Side-chain edits to a minibinder against a Halomonas HEPN domain-containing protein

Target sequence (the protein, or possibly one domain of it): MKQEDLQKLSEAILDMDSEAAYRSAISRSYYSAFHAIRELTSDAILDKAPQGSHAVLTAKLESQYGKAIAKHFHKMKRARNSADYDLHKTFFRKDATRMFSDRRFLLDQVAVVHKDLKDNKEEG

Starting binder, 93 residues: QLSKDEIIRIASTQFKKSLSKLAKEGLISPTMYKKLLSVIQKGIQDIAEINEEEDDQEELKEDLKDLQEDLKDIEEDFKKRAKKKKKKKKKKQ

Here is the predicted structure of the unmutated complex.
Amino acid sequence: MKQEDLQKLSEAILDMDSEAAYRSAISRSYYSAFHAIRELTSDAILDKAPQGSHAVLTAKLESQYGKAIAKHFHKMKRARNSADYDLHKTFFRKDATRMFSDRRFLLDQVAVVHKDLKDNKEEG
Amino acid sequence: QLSKDEIIRIASTQFKKSLSKLAKEGLISPTMYKKLLSVIQKGIQDIAEINEEEDDQEELKEDLKDLQEDLKDIEEDFKKRAKKKKKKKKKKQ
Repeated sequence: MKQEDLQKLSEAILDMDSEAAYRSAISRSYYSAFHAIRELTSDAILDKAPQGSHAVLTAKLESQYGKAIAKHFHKMKRARNSADYDLHKTFFRKDATRMFSDRRFLLDQVAVVHKDLKDNKEEG
Repeated sequence: QLSKDEIIRIASTQFKKSLSKLAKEGLISPTMYKKLLSVIQKGIQDIAEINEEEDDQEELKEDLKDLQEDLKDIEEDFKKRAKKKKKKKKKKQ
């Protein structure tokens, strides 16, 4: 199973058009991004730290790709926490589409910075 | 009072100017400029679509402010990487 399959599931869930569906879509979209980041930053040392997996990935993102990407990923995690645990908050369809946009923005930025890092290594 | 379209156009122009300045200062290549501009433009389009049905402009302005903060962080990241390149080049000499 690929991380994109979670995003496709998220988009399908969103079509159910209920608050529970919106919350579920946010969660699946976040984990699509989480696994994409995990694959990019895989490291035996980081894989040994099961507690705080988001915090470990965020730190590795900052070290490898910069503050903008790490900060954006953390913001996405906070939104997912709210969707999963804050039952008193009301969620709308636009909250899920905002997470879809956040995921695309994050992964596109990663691709841009990743290309820049490869080009600099070849020059140096 | 500006319309949503005018607010979006002003923000888009400001973001493009910020990225263009990075390229003019040599902090990003022309290729990197085009890629980052595409990322930012997709973000603006998403913000516009998310806020299309809203009567109130406050969420639109907040979403654009968040994108502006992201762009500022991107600028800082590339400035830091430019300093690291200069430091590594000195060490190799």

The site was a largely helical face of the target. The binder's second helix lay along target S101, R104, F105, D108 and V112, while its third ran from target K94 and R98, past F105 and G66 to A68, toward N120. Every structure and binding effect described here was computed, reflecting a prediction's assessment of the interface and no measurement. Each design was made from the current lead, initially the starting binder, and its edits were kept only if it ranked higher.

The first design combined K42L, D70P and R81M. Binder K42 had formed a salt bridge with target D108, D70 had rested on target F105, and R81 had grazed target Y65, V113 and D116. The design ranked far lower. The binder adopted a different pose, with P70 against target S53. Proline may have disrupted the third helix, although the other edits could have contributed.

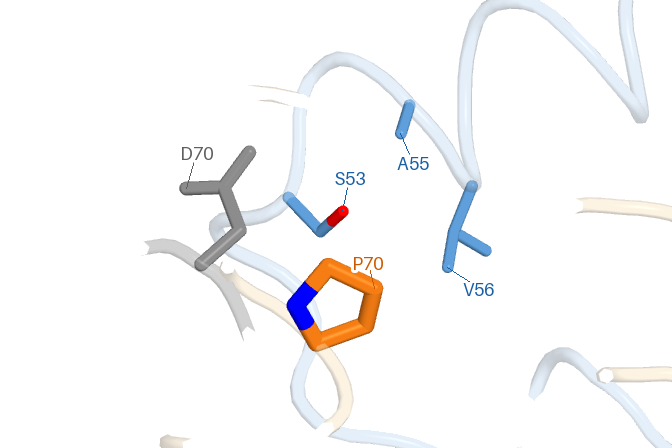
D70P near target S53, A55 and V56, with the old binder laid onto the new pose; in close-ups the old side chain is gray, the new one orange and the target's residues blue. In every panel, a dashed line is a polar contact in that particular model; the text follows the consensus of the predictions, so the two can differ.

M32I changed a second-helix methionine that lay against target V112 and D116. The edit was predicted to boost binding, and this design became the current lead. I32 kept both partners and added target K115, while binder K35 also reached K115 and binder F78 met target D116. The stiffer, branched side chain probably let this end of the interface settle more closely.

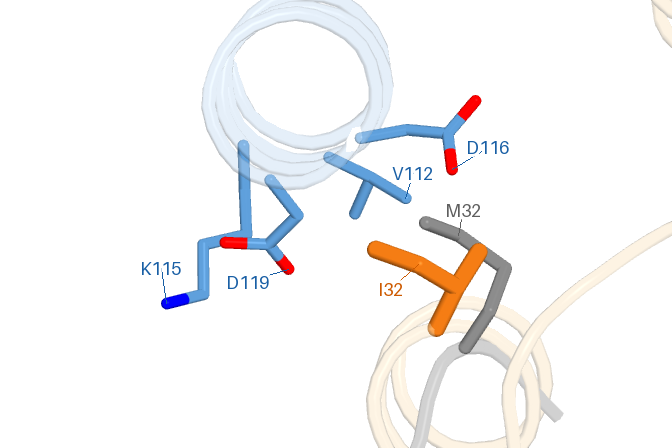
M32I with target V112, K115, D116 and D119.

Next came E54D, D70M and E75I. Binder E54, in a loop, had paired with target K94; D70 had bridged to target K75 and touched F105; and binder E75 had no stable partner. The ranking hardly moved. D54 retained its salt bridge, M70 lay on target H72 and F105, and I75 stayed out of contact. Binder D66 now paired with target K75, perhaps compensating for the lost charge.

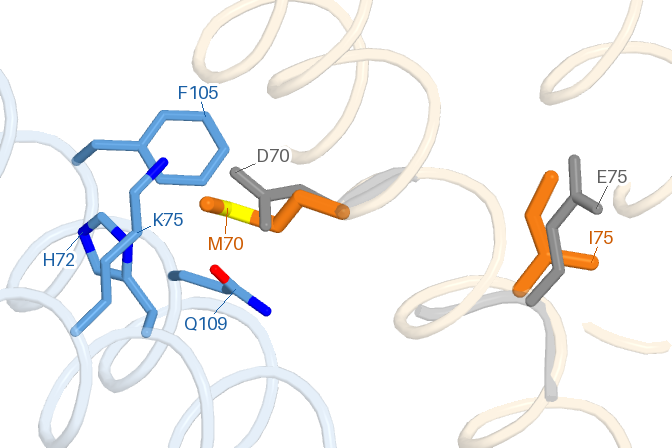
D70M and E75I with target H72, K75, F105 and Q109.

F78Y added a hydroxyl to a third-helix ring that leaned on target D116. It performed about as well as the current lead in silico. Tyrosine made the same contact, so the hydroxyl apparently offered little.

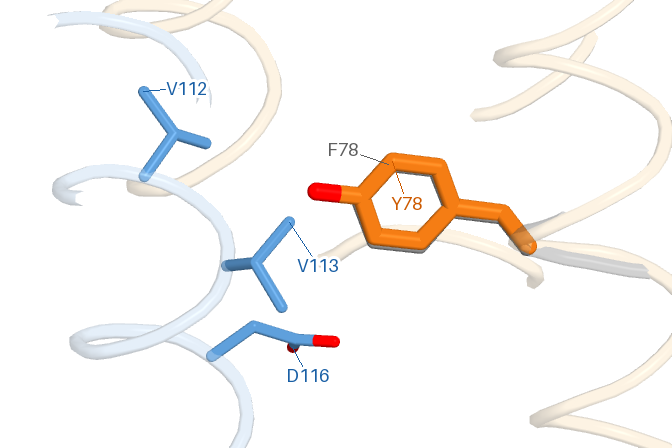
F78Y with target V112, V113 and D116.

D70V, D77I and K85Y were made together in the third helix. Binder D70 had contacted target K75 and F105, and K85 had hydrogen-bonded to target N120. Binder D77 had sat against target G66 and K67, hydrogen-bonding to the backbone of K67 and A68. The combination was computed to be highly unfavorable. No reliable pose emerged, so contacts cannot explain the result, though isoleucine could not have supplied the hydrogen bonds of D77.

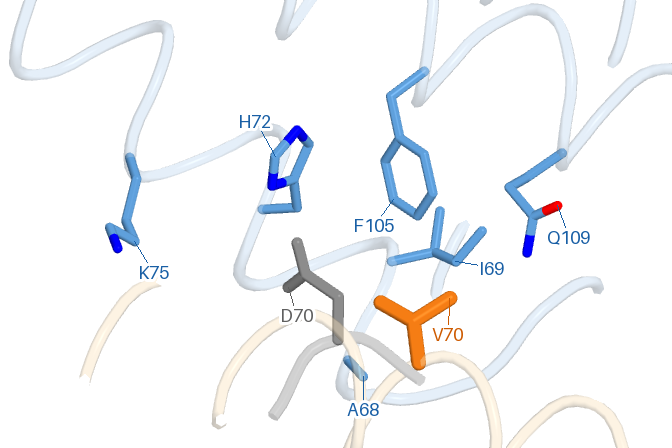
D70V with target A68, I69, H72, K75, F105 and Q109.

Another design carried E54N, I74S and D77L. Binder E54 had bridged to target K94, I74 had touched target Q109, and D77 had held the backbone of target K67 and A68. This design underperformed by a wide margin in silico. The pose shifted: N54 only brushed K94, S74 hydrogen-bonded to Q109, L77 lay against target Y65, and binder D73 lost target K71. Removing acids from two widely separated attachment points may have let the binder slide.

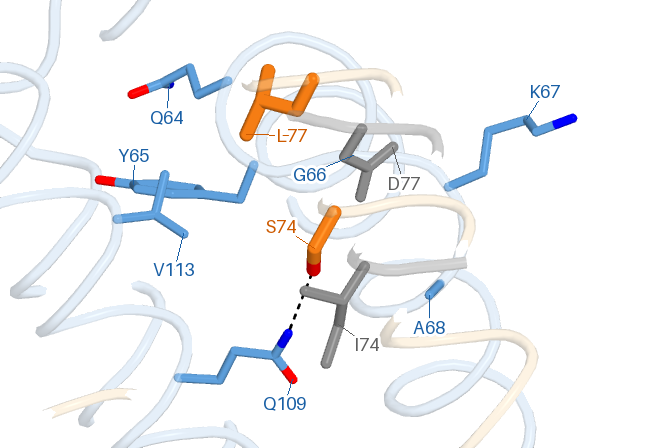
D77L and I74S with target Q64, Y65, G66, K67, A68, Q109 and V113.

K42Q neutralized a second-helix lysine that, in the current lead, only skimmed target R104. Predicted binding was essentially unchanged. Q42 rested against R104, and the positive charge seemed dispensable.

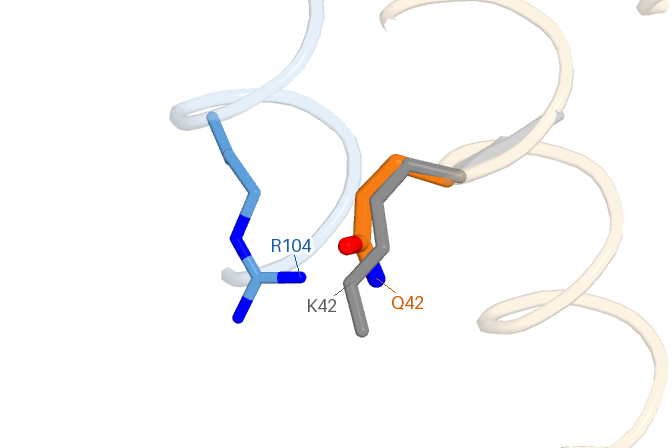
K42Q with target R104.

K85H replaced the binder lysine that hydrogen-bonded to target N120. The design ranked level with the current lead. H85 made only glancing contact with N120, suggesting that this peripheral hydrogen bond contributed little.

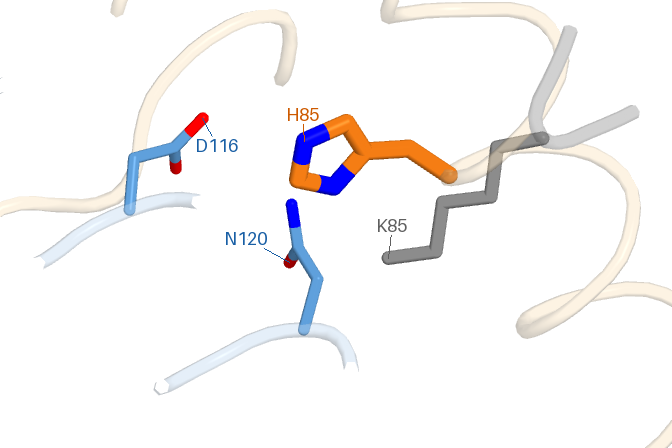
K85H with target D116 and N120, the old binder laid onto the new pose.

K35E, K42E and F78S followed as a set. Binder K35 had lain against target V112 and K115, K42 had been near target R104, and F78 had touched target D116. They were predicted to diminish binding sharply. With no dependable pose, the cause remained uncertain. The new acids may have been repelled by target D108, and serine would have removed most of the packing supplied by F78.

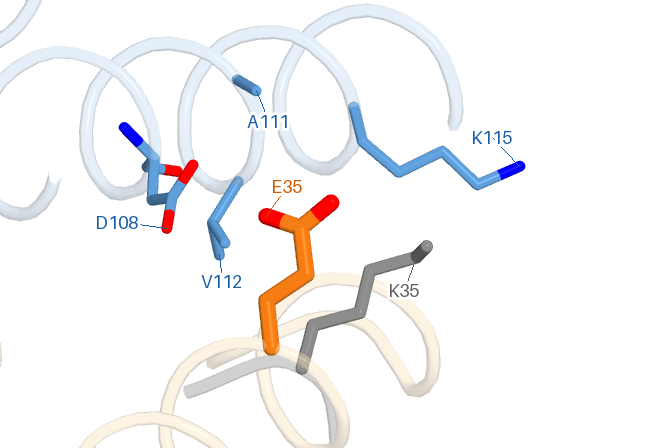
K35E with target D108, A111, V112 and K115, the variant laid onto the earlier design's pose.

The next design joined V39N, D66Q and D77E. Binder V39 had sat on target F105 and D108, D66 had grazed target K75, and D77 had bonded to the backbone of target K67 and A68. The net effect was computed to be neutral. N39 gave up F105 but hydrogen-bonded to target Q109 and the D108 backbone, Q66 remained marginal, and binder R81 gained a salt bridge with target D116. E77 kept the bond to the K67 backbone, which suggests that a longer acid could do part of the aspartate's job.

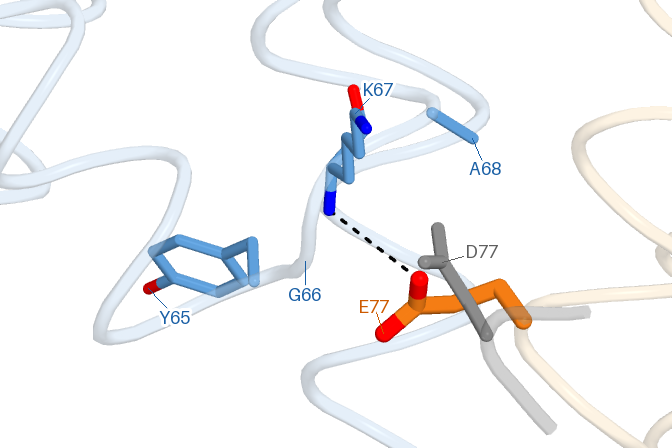
D77E with target Y65, G66, K67 and A68.

K35R exchanged one basic side chain for another where the binder met target V112 and K115. It was expected neither to help nor to hurt. R35 preserved both contacts, presumably through its aliphatic stem, although its charge sat close to that of K115.

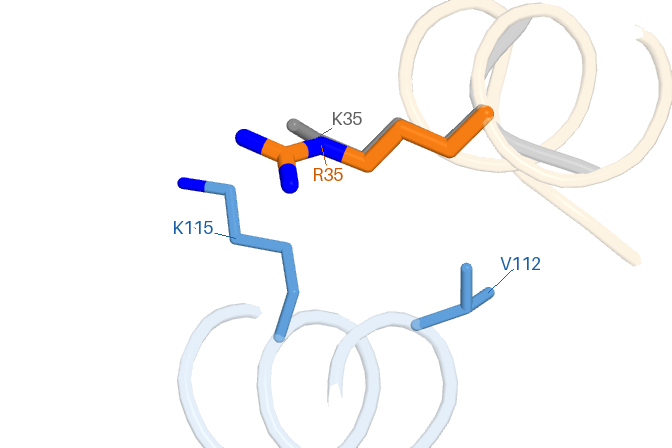
K35R with target V112 and K115.

D46R, I50Y and E59D altered the opposite end of the interface. Binder D46 had hydrogen-bonded to target S101 and paired with R104, I50 had lain on target T97 and R98, and E59 had bridged to target K94 and R98. The design ranked lower. R46 put a positive charge beside R104, Y50 kept its partners and bonded to the T97 backbone, and D59 lost steady contact. Binder D70, D73 and I74 also lost packing against the target. Turning attraction into repulsion at position 46 was a plausible, though unisolated, cause.

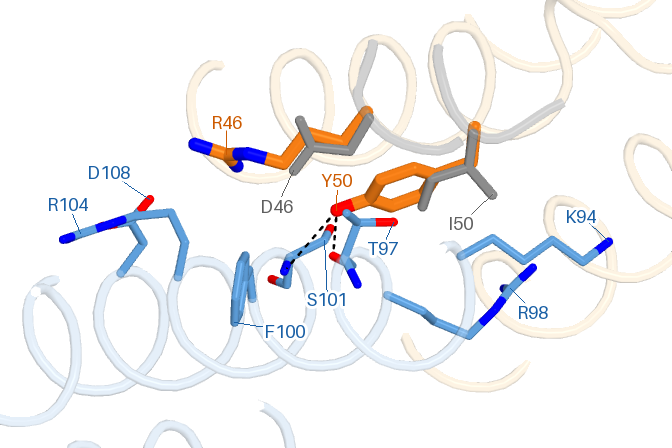
I50Y and D46R with target K94, T97, R98, F100, S101, R104 and D108.

E59Q alone removed the charge from the binder glutamate that paired with target K94 and R98. Its ranking matched that of the current lead. Q59 scarcely reached R98, so these salt bridges appeared expendable, making E59D a less likely culprit in the preceding design.

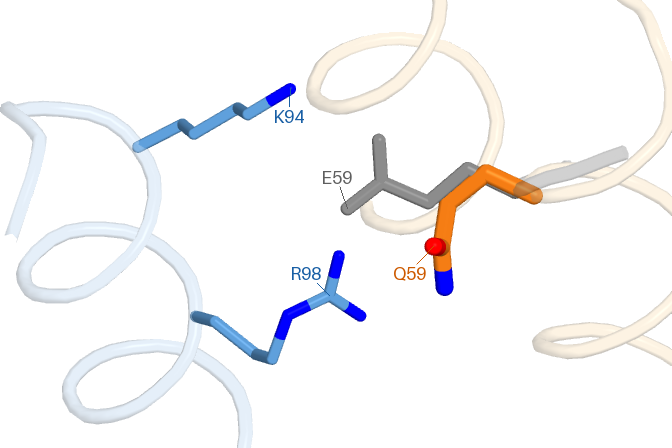
E59Q with target K94 and R98.

K42R returned to the binder lysine that lightly touched target R104. No real change in binding was predicted. R42 lay against R104, and any benefit from that contact may have been offset by their like charges.

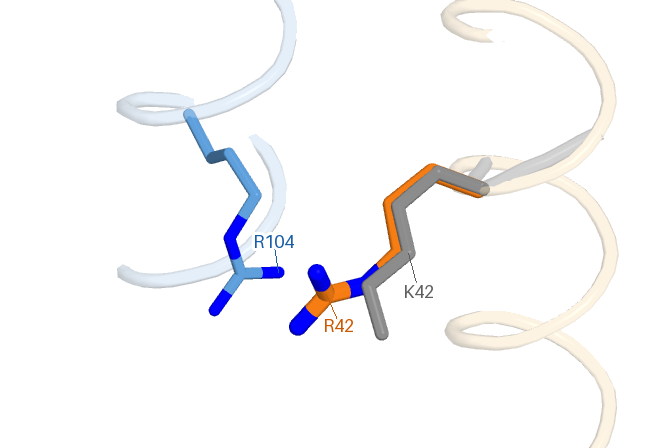
K42R with target R104.

G43R, D73A and K85H were then combined. Binder G43, in the second helix, had no stable partner; D73 had touched target A68 and formed a salt bridge with K71; and K85 had hydrogen-bonded to target N120. The design outperformed the current lead in silico and replaced it, carrying all three edits forward. R43 hydrogen-bonded to target S101, paired with D102 and lay against F105. A73 retained only A68, H85 rested on N120, and binder I74 lost target Q109. Arginine probably supplied the gain by reaching an unused acid, and it also suits a helix better than glycine. K85H alone had been neutral, but G43R and D73A were never separated.

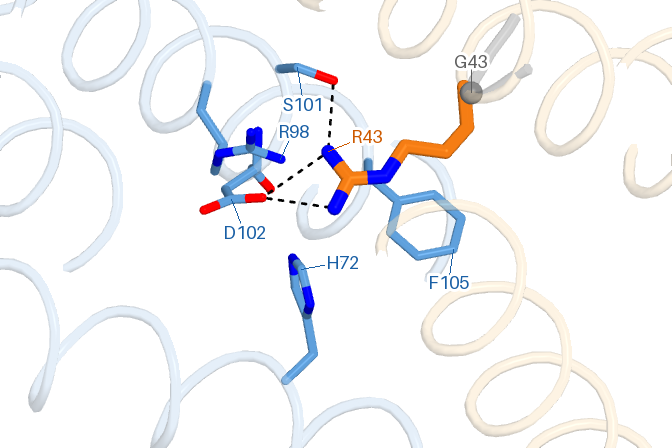
G43R with target H72, R98, S101, D102 and F105.

V39I, E54D and K92R were conservative exchanges. Binder V39 had contacted target F105 and D108, E54 had paired with target K94, and K92 had bonded to the backbone of target G124. The design ranked alongside the current lead. I39 additionally reached target V112, D54 kept its salt bridge, and R92 touched G124 without the hydrogen bond. Similar chemistry evidently yielded a similar interface.

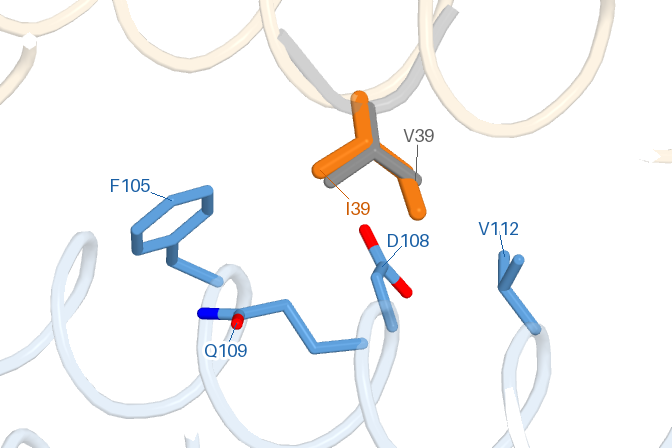
V39I with target F105, D108, Q109 and V112.

A further design brought together V39K, I50Q and D77F. Binder V39 had rested on target F105 and D108, I50 on target R98, and D77 had bonded to the backbone of target K67 and A68. These edits were expected to hurt binding. K39 and Q50 kept their neighbors and hydrogen-bonded to target Q109 and R98, respectively, while F77 turned to target Q64, Y65 and V113. Binder D66 and D70 gained salt bridges with target K71, but binder I40 lost target F105 and binder R81 lost the target Y65 backbone. The new contacts probably failed to make up for these losses and for the missing bonds of D77.

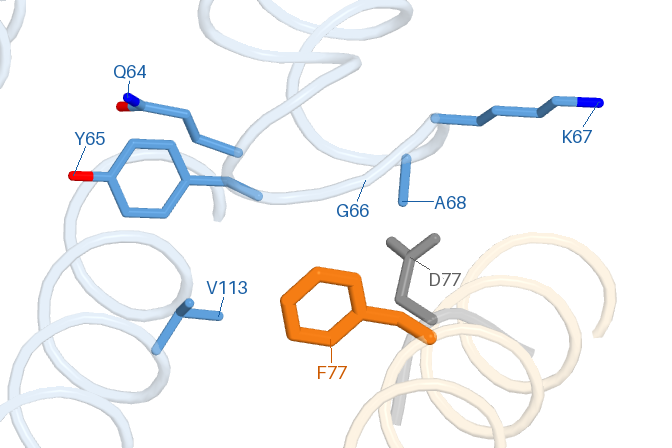
D77F with target Q64, Y65, G66, K67, A68 and V113.

Q41M, E59G and D70H formed another set. Binder Q41 had no consistent partner, E59 had bridged to target K94 and R98, and D70 had touched target F105. They were computed to make little difference. Neither M41 nor G59 held a contact, while H70 met target A68 and F105 and hydrogen-bonded to Q109. Binder D46 lost its salt bridge with target R104, so gains and losses may have balanced.

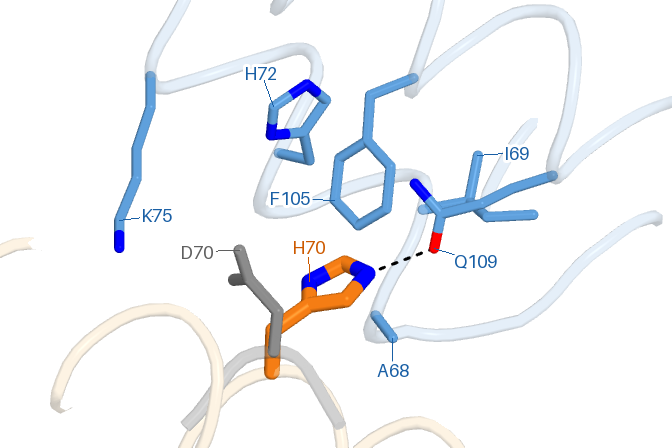
D70H with target A68, I69, H72, K75, F105 and Q109.

The best design overall carried M32I, G43R, D73A and K85H. It ranked far higher than the starting binder, and its interface was predicted with confidence.

Its sequence: QLSKDEIIRIASTQFKKSLSKLAKEGLISPTIYKKLLSVIQKRIQDIAEINEEEDDQEELKEDLKDLQEDLKAIEEDFKKRAKKHKKKKKKKQ

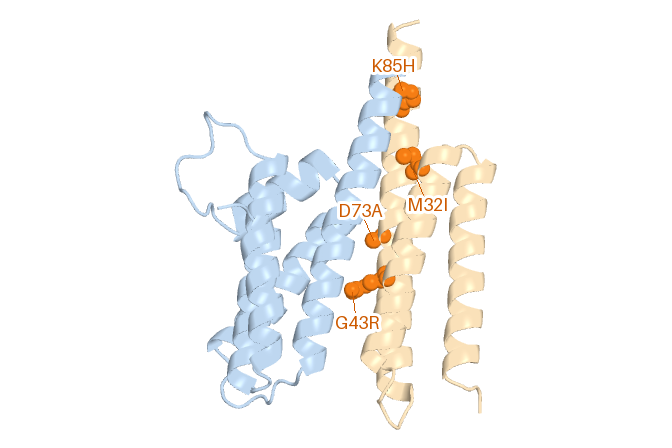
The whole final complex, with the target pale blue, the binder pale orange and the side chains that differ from the start as orange spheres.

The predictions favored a binder that covered two nonpolar spots and matched the polar groups around them. Target V112 was met by binder I32 and L36, with isoleucine preferred to methionine at 32, the only gain traced to a single edit. Target F105 was surrounded by binder V39, I40, R43, L67 and D70. Beside it, the best design offered arginine at 43 to target D102 and aspartate at 46 to target S101 and R104. Binder position 77 appeared to need an acid, aspartate or glutamate, able to accept hydrogen bonds from the target backbone around K67 and A68.

The predictions were more permissive elsewhere on the binder, accepting arginine at 35, glutamine or arginine at 42, aspartate at 54, an uncharged residue at 59, methionine or histidine at 70, alanine at 73, tyrosine at 78 and histidine at 85. They disfavored every design with a hydrophobic residue at 77, as well as those with proline or valine at 70, arginine at 46, or acids at 35 and 42 together with serine at 78. Those warnings all came from combined edits, so they mark changes to avoid without establishing the predicted cost of any one.